The target is an agglutination protein from Moraxellaceae, or possibly one domain of it.

Target sequence: MSALLHTGNLPTDIIAPLRTDFDSLTPSLYKDGSYRLRRYSKFTYNQDSQDIELIRGSQFVQSSELNKFQGDVVRQYDDVSDELLQTEGFLTIVDTFAKQGGLPNHATIEVHQMRIVSKDPAKPTITTPEGLHQDGFDRIGMFTVSRQDVEGGDLCAYQTNDPDSMLVRLPSETGVYCVMDDSKLWHYANELSTTGESGFWDLFVLTANMQ

Starting minibinder sequence: MLIKIDSKSYPGVFMPEKKAIRLLKKVAKKIAENPEKELNEETVSEAIDEAFPELLEEIMKEQ

All structures and mutation effects here come from computation, not from experiment.

## Trial 1: S9N, M15K

Q: The binder's loop residue S9 makes a backbone hydrogen bond to target T7, and M15 in strand 2 grazes target L167 and V168. Do S9N and M15K together raise, lower or preserve binding?

A: They sharply lower predicted binding, leaving no reliable pose. A charge beside those hydrophobic residues may be costly. The starting design remains the parent sequence.

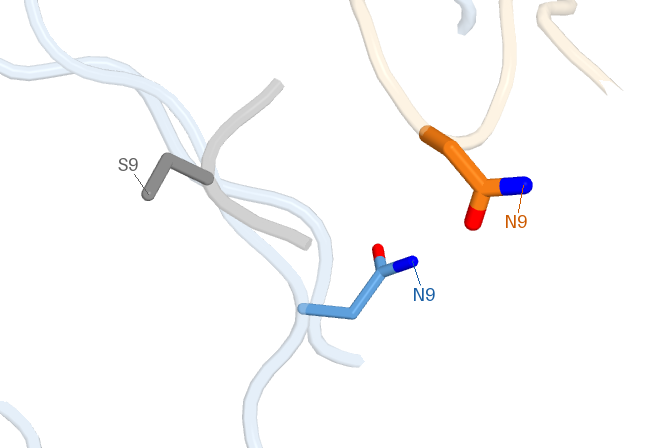
S9N overlaid on the earlier pose near target N9, with the old side chain gray, the new orange and the target blue. These views use one predicted model apiece and draw its polar contacts as dashes; the text goes by what most predictions agree on, which may be fewer bonds.

## Trial 2: F52I, I59E

Q: In binder helix 2, F52 contacts target V168, while I59 contacts target L167 and makes a backbone hydrogen bond to target Q159. Does the F52I, I59E variant bind worse than the parent sequence?

A: Yes, it is predicted to be far worse, with no dependable placement. Glutamate probably suits target L167 poorly, though either mutation could be responsible.

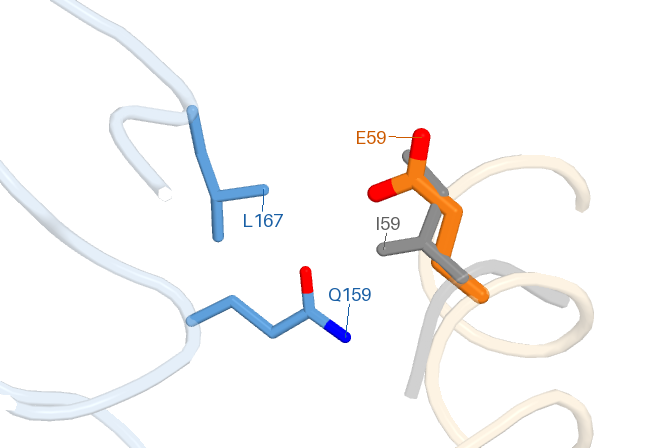
I59E overlaid on the earlier pose, with target Q159 and L167.

## Trial 3: Y10F, L56R

Q: The binder's loop residue Y10 skims target L5, H6 and T7, and L56 in helix 2 rests against target L5 and L167. Does the Y10F, L56R variant outperform the parent sequence?

A: No, it badly underperforms in the prediction, and its pose is uncertain. Arginine plausibly fits poorly between two target leucines.

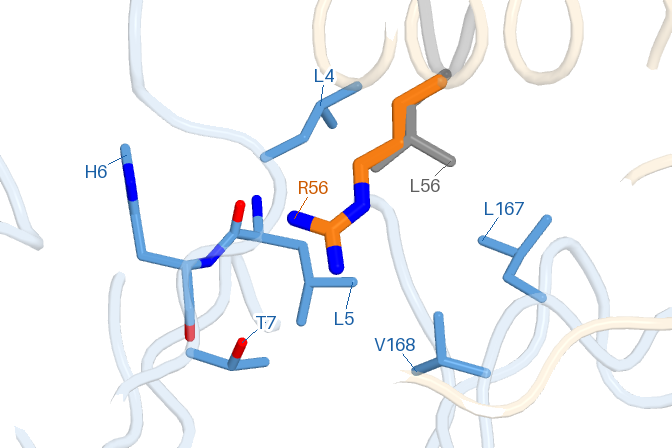
L56R overlaid on the earlier pose, near target L5, L167 and V168.

## Trial 4: F14Y, Q63E

Q: Binder F14 in strand 2 pairs backbones with target R169 and lies against both R169 and P171. The binder's terminal Q63 touches target Q159. Do F14Y and Q63E weaken binding?

A: No, predicted binding looks unaffected. The contacts persist, presumably because both replacements keep a similar shape. The parent sequence stays.

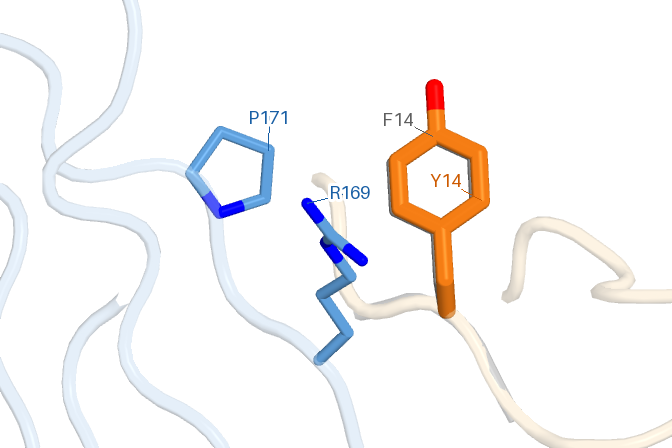
F14Y with target R169 and P171.

## Trial 5: Y10S, A32E

Q: Binder Y10 only skims target L5, H6 and T7, and A32 in helix 1 has no lasting target contact. Do Y10S and A32E help or harm binding?

A: They help predicted binding and enter the parent sequence. Binder S10 grazes target N9, and E32 stays off the interface. Binder P11 gains target T7 and V176, binder L2 gains target M166, and binder V13 loses target T7. A smaller residue may let the loop settle closer, but neither mutation is tested alone.

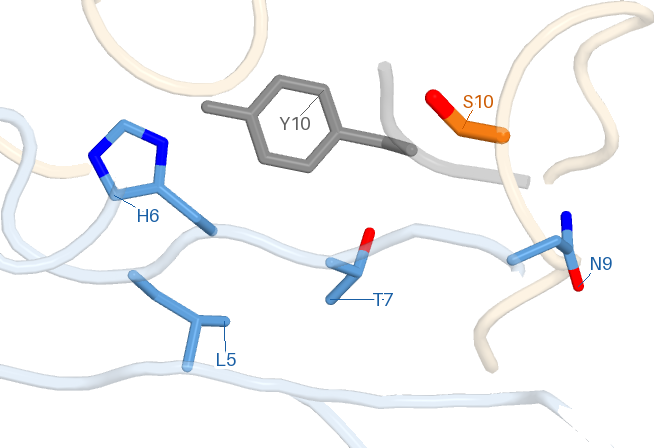
Y10S with target L5, H6, T7 and N9.

## Trial 6: F14V, F52V

Q: Binder F14 covers target R169 and P171, and binder F52 now meets target L5 and V168. Consider F14V with F52V. Does the pair raise, lower or preserve binding?

A: It greatly lowers predicted binding. Binder V14 keeps the backbone pairing but misses target P171, and binder V52 loses steady contact. Valine may be too short to replace these rings.

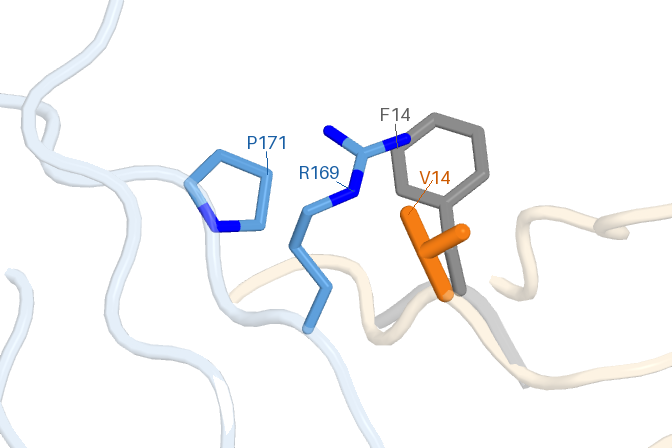
F14V with target R169 and P171.

## Trial 7: K4R, K29E

Q: Neither K4 in binder strand 1 nor K29 in helix 1 touches the target consistently. Does the K4R, K29E variant bind worse than the parent sequence?

A: No, it is predicted to bind better, and both mutations are kept. Binder R4 just reaches target P171 and binder E29 makes no lasting contact, so the contacts do not explain the gain.

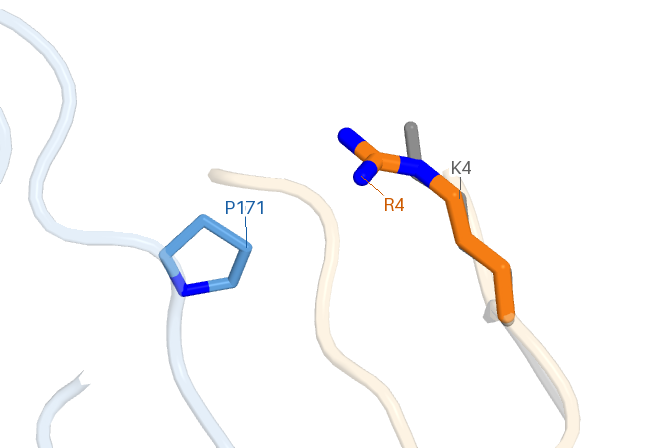
K4R with target P171.

## Trial 8: L2F, F14D, K19I

Q: Binder L2 in strand 1 touches target M166, and binder F14 covers target R169 and P171. K19 in binder helix 1 hydrogen-bonds to the target's M166 backbone and lies along its L167. Does combining L2F, F14D and K19I outperform the parent sequence?

A: No, it is predicted to underperform. Binder F2 adds contact with target R169 and binder D14 forms a salt bridge to it, but the target P171 contact and the lysine's hydrogen bond disappear. These losses apparently outweigh the gains.

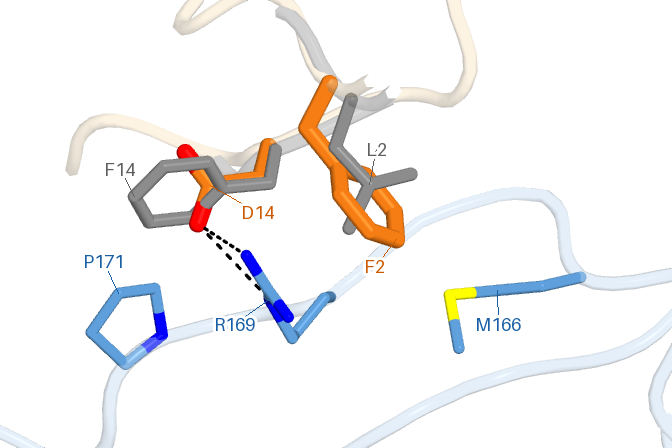
F14D and L2F with target M166, R169 and P171.

## Trial 9: F14M, L56P

Q: Binder F14 lies on target R169 and P171, and binder L56 on target L5 and L167. Do F14M and L56P weaken binding?

A: Yes, predicted binding falls steeply, and no credible pose emerges. Proline lacks a backbone amide hydrogen and may disrupt helix 2; losing the aromatic ring could also matter.

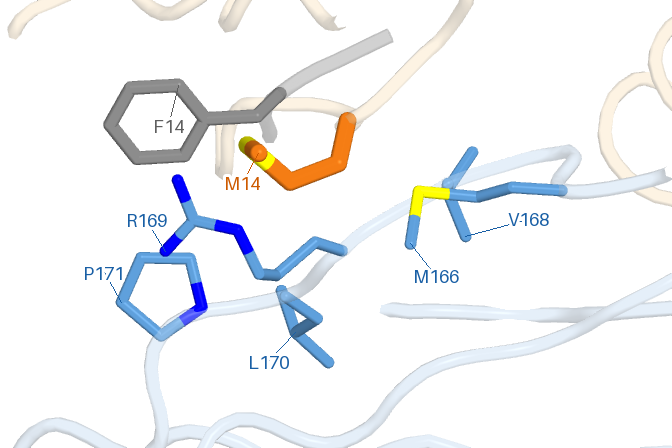
F14M overlaid on the earlier pose, near target R169, L170 and P171.

## Trial 10: L2I, R4F, L56I

Q: Binder L2 touches target M166, binder R4 grazes target P171, and binder L56 meets target L5 and L167. Do L2I, R4F and L56I help or harm?

A: They greatly harm predicted binding. Both strand 1 positions loosen their contacts, while binder I56 keeps its partners and adds target L4. The looser strand or isoleucine's branching in the helix may be responsible.

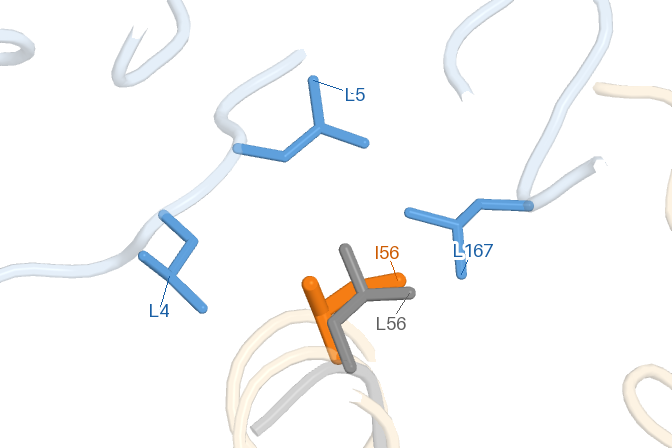
L56I with target L4, L5 and L167.

## Trial 11: S10Y, M15K, M60A

Q: Binder S10 skims target T7 and N9, and binder M15 skims target L167 and V168. M60 in binder helix 2 contacts target L4, Q159, K184 and L185. Do S10Y, M15K and M60A raise, lower or preserve binding?

A: They drastically lower predicted binding, leaving the placement uncertain. As in trial 1, lysine beside a hydrophobic patch is a suspect.

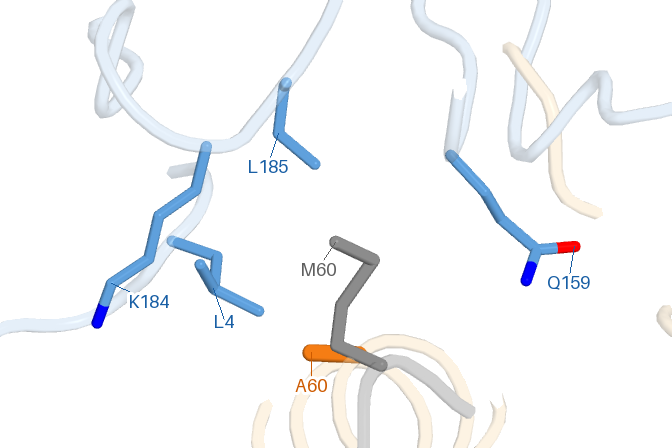
M60A overlaid on the earlier pose, with target L4, Q159, K184 and L185.

## Trial 12: V13L, K19F

Q: V13 in binder strand 2 brushes target R169, L170 and P171, and binder K19 bonds to the target's M166 backbone beside L167. Is the V13L, K19F variant worse than the parent sequence?

A: Yes, its predicted binding is much worse. Binder L13 contacts target L170, and binder F19 rests on target L167. The ring cannot supply lysine's hydrogen bond, which likely contributes.

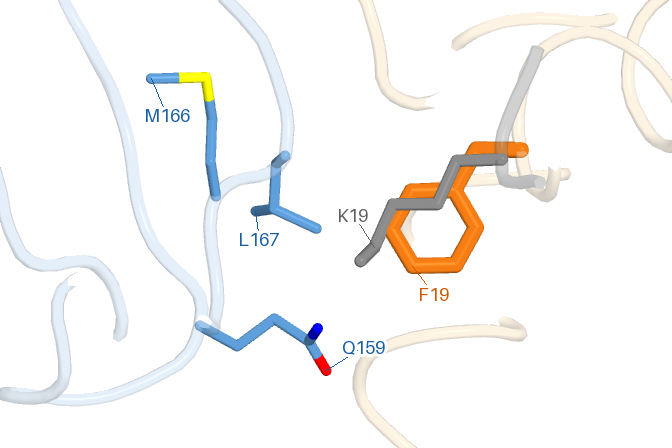
K19F with target Q159, M166 and L167.

## Trial 13: P11V, F14W

Q: The binder's loop residue P11 nestles among target T7, G8, N9, L170 and V176, and binder F14 covers target R169 and P171. Does P11V with F14W outperform the parent sequence?

A: No, it is expected to bind less well. Binder W14 keeps the old contacts, while V11 trades its packing for a backbone hydrogen bond to target N9. Binder S10 gains hydrogen bonds to target T7, but proline's snug fit seems to matter more.

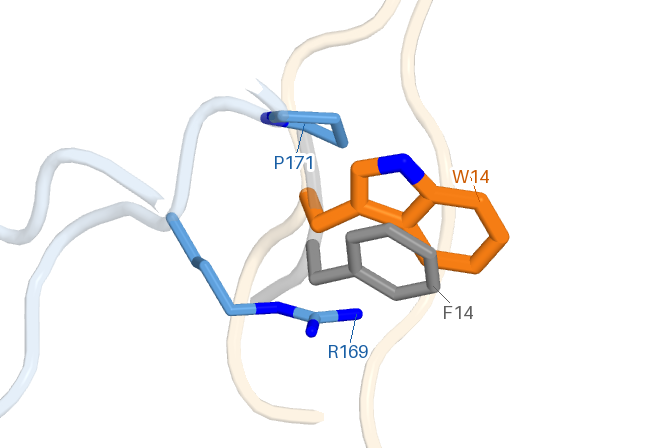
F14W with target R169 and P171.

## Trial 14: S9N, M15L, M60A

Q: Binder S9 grazes target N9, binder M15 grazes target L167 and V168, and binder M60 contacts target L4, Q159, K184 and L185. Do S9N, M15L and M60A weaken binding?

A: No, they strengthen predicted binding, and all three join the parent sequence. Binder L15 sits against target V168, while binder A60 keeps only target L4, which binder I59 now reaches too. Leucine may fit the hydrophobic patch better. The result also points toward M15K as the trouble in trials 1 and 11.

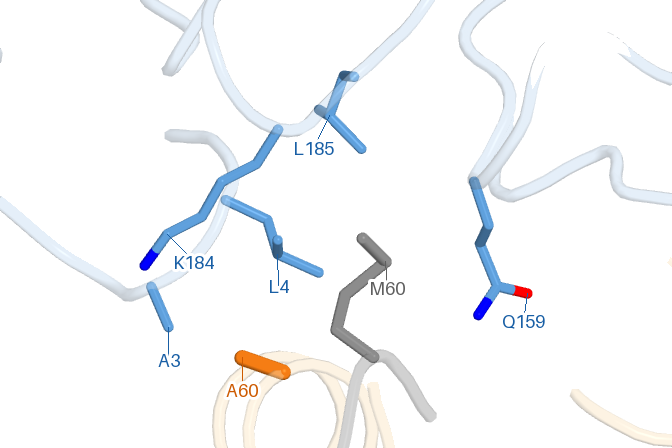
M60A with target A3, L4, Q159, K184 and L185.

## Trial 15: S10Y, L15K

Q: Binder S10 lightly touches target N9, and binder L15 sits against target V168. Do S10Y and L15K help or harm?

A: They severely harm predicted binding, with no trustworthy pose. Charge near target V168 is again the likely problem, though the bulkier loop residue may contribute.

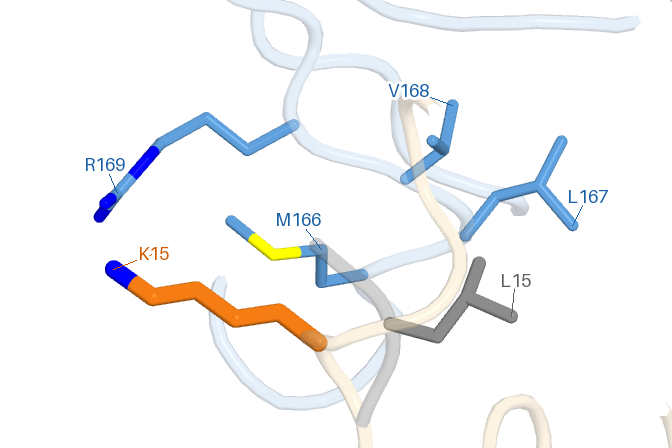
L15K overlaid on the earlier pose, with target M166, L167, V168 and R169.

## Trial 16: L15F, A60I

Q: Binder L15 contacts target V168, and binder A60 contacts target L4. Consider L15F with A60I. Does the pair raise, lower or preserve binding?

A: It lowers predicted binding. Both contacts persist and binder I60 adds target Q159 and L185, but binder I59 loses target L4. The extra bulk may shift the fit.

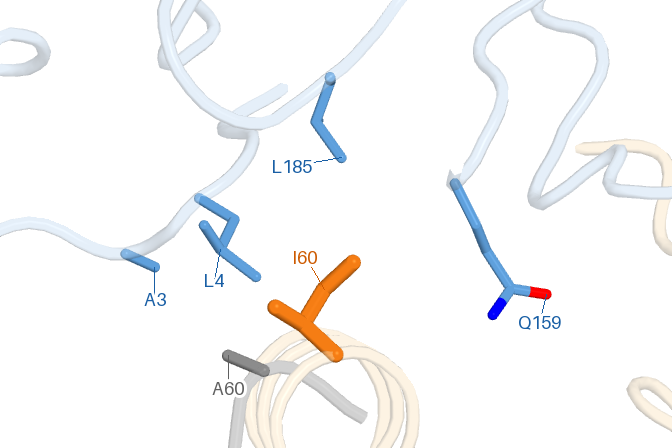
A60I with target A3, L4, Q159 and L185.

## Trial 17: N9T, V13A, L56I

Q: Binder N9 grazes the target's own N9, binder V13 now contacts target V168, and binder L56 meets target L5 and L167. Is the N9T, V13A, L56I variant worse than the parent sequence?

A: Yes, it is predicted to be far worse. Binder A13 moves to target L170, binder I56 exchanges target L167 for V168, and binder P11 loses target T7 and N9. This suggests that the binder slips into a poorer position.

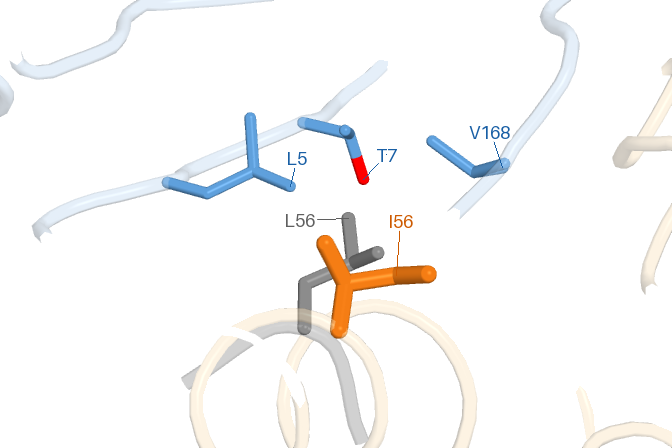
L56I with target L5, T7 and V168, the old binder overlaid on the new pose.

## Trial 18: K19R, L56F

Q: Binder K19 now hydrogen-bonds to target Q159 as well as the M166 backbone, and binder L56 rests on target L5 and L167. Does K19R with L56F outperform the parent sequence?

A: No, its predicted binding is much weaker. Binder R19 keeps both bonds, and binder F56 adds target L4 and V168 while binder I59 loses target L4. The ring may crowd the patch, though arginine is not cleared.

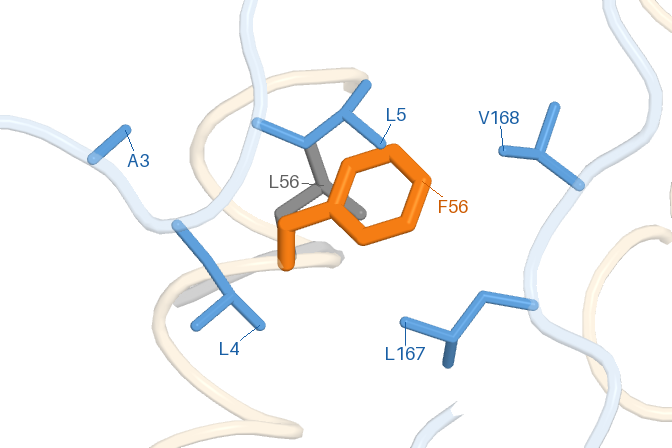
L56F with target A3, L4, L5, L167 and V168.

## The resulting design

The best design comes from trial 14. It carries K4R, S9N, Y10S, M15L, K29E, A32E and M60A, has a confidently modelled interface, and is predicted to bind far better than the start.

Final sequence: MLIRIDSKNSPGVFLPEKKAIRLLKKVAEKIEENPEKELNEETVSEAIDEAFPELLEEIAKEQ

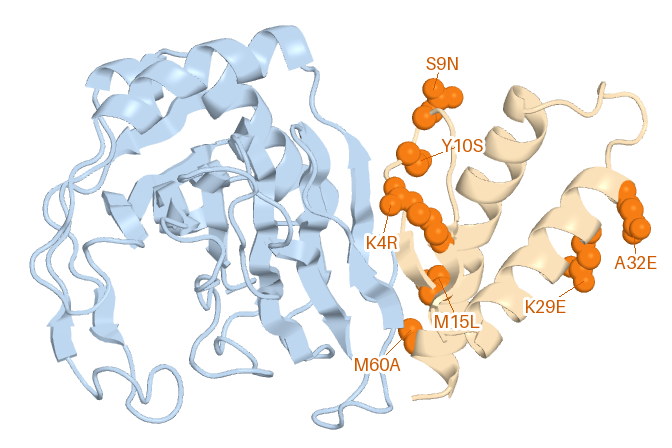
The final complex, with the target pale blue, the binder pale orange and the mutated side chains as orange spheres.

## What the target wants

The predictions favor a binder strand that pairs with the backbone of target R169, with phenylalanine or tyrosine at binder position 14 over target P171, and binder V13 and L15 against target V168. In the preceding loop they favor a small residue at 10 and proline at 11, fitted against target T7 to N9 and V176.

From the helices, they favor binder K19 donating hydrogen bonds to target Q159 and M166, binder L56 and I59 covering target L4, L5 and L167, and a residue at 60 that can be as small as alanine.

Because mutations always come in groups, each single-position preference is an inference. The predictions argue against charge at binder positions 15, 56 and 59, hydrophobic replacements for K19, and even conservative changes to L56. Added bulk and extra contacts do not by themselves improve predicted binding.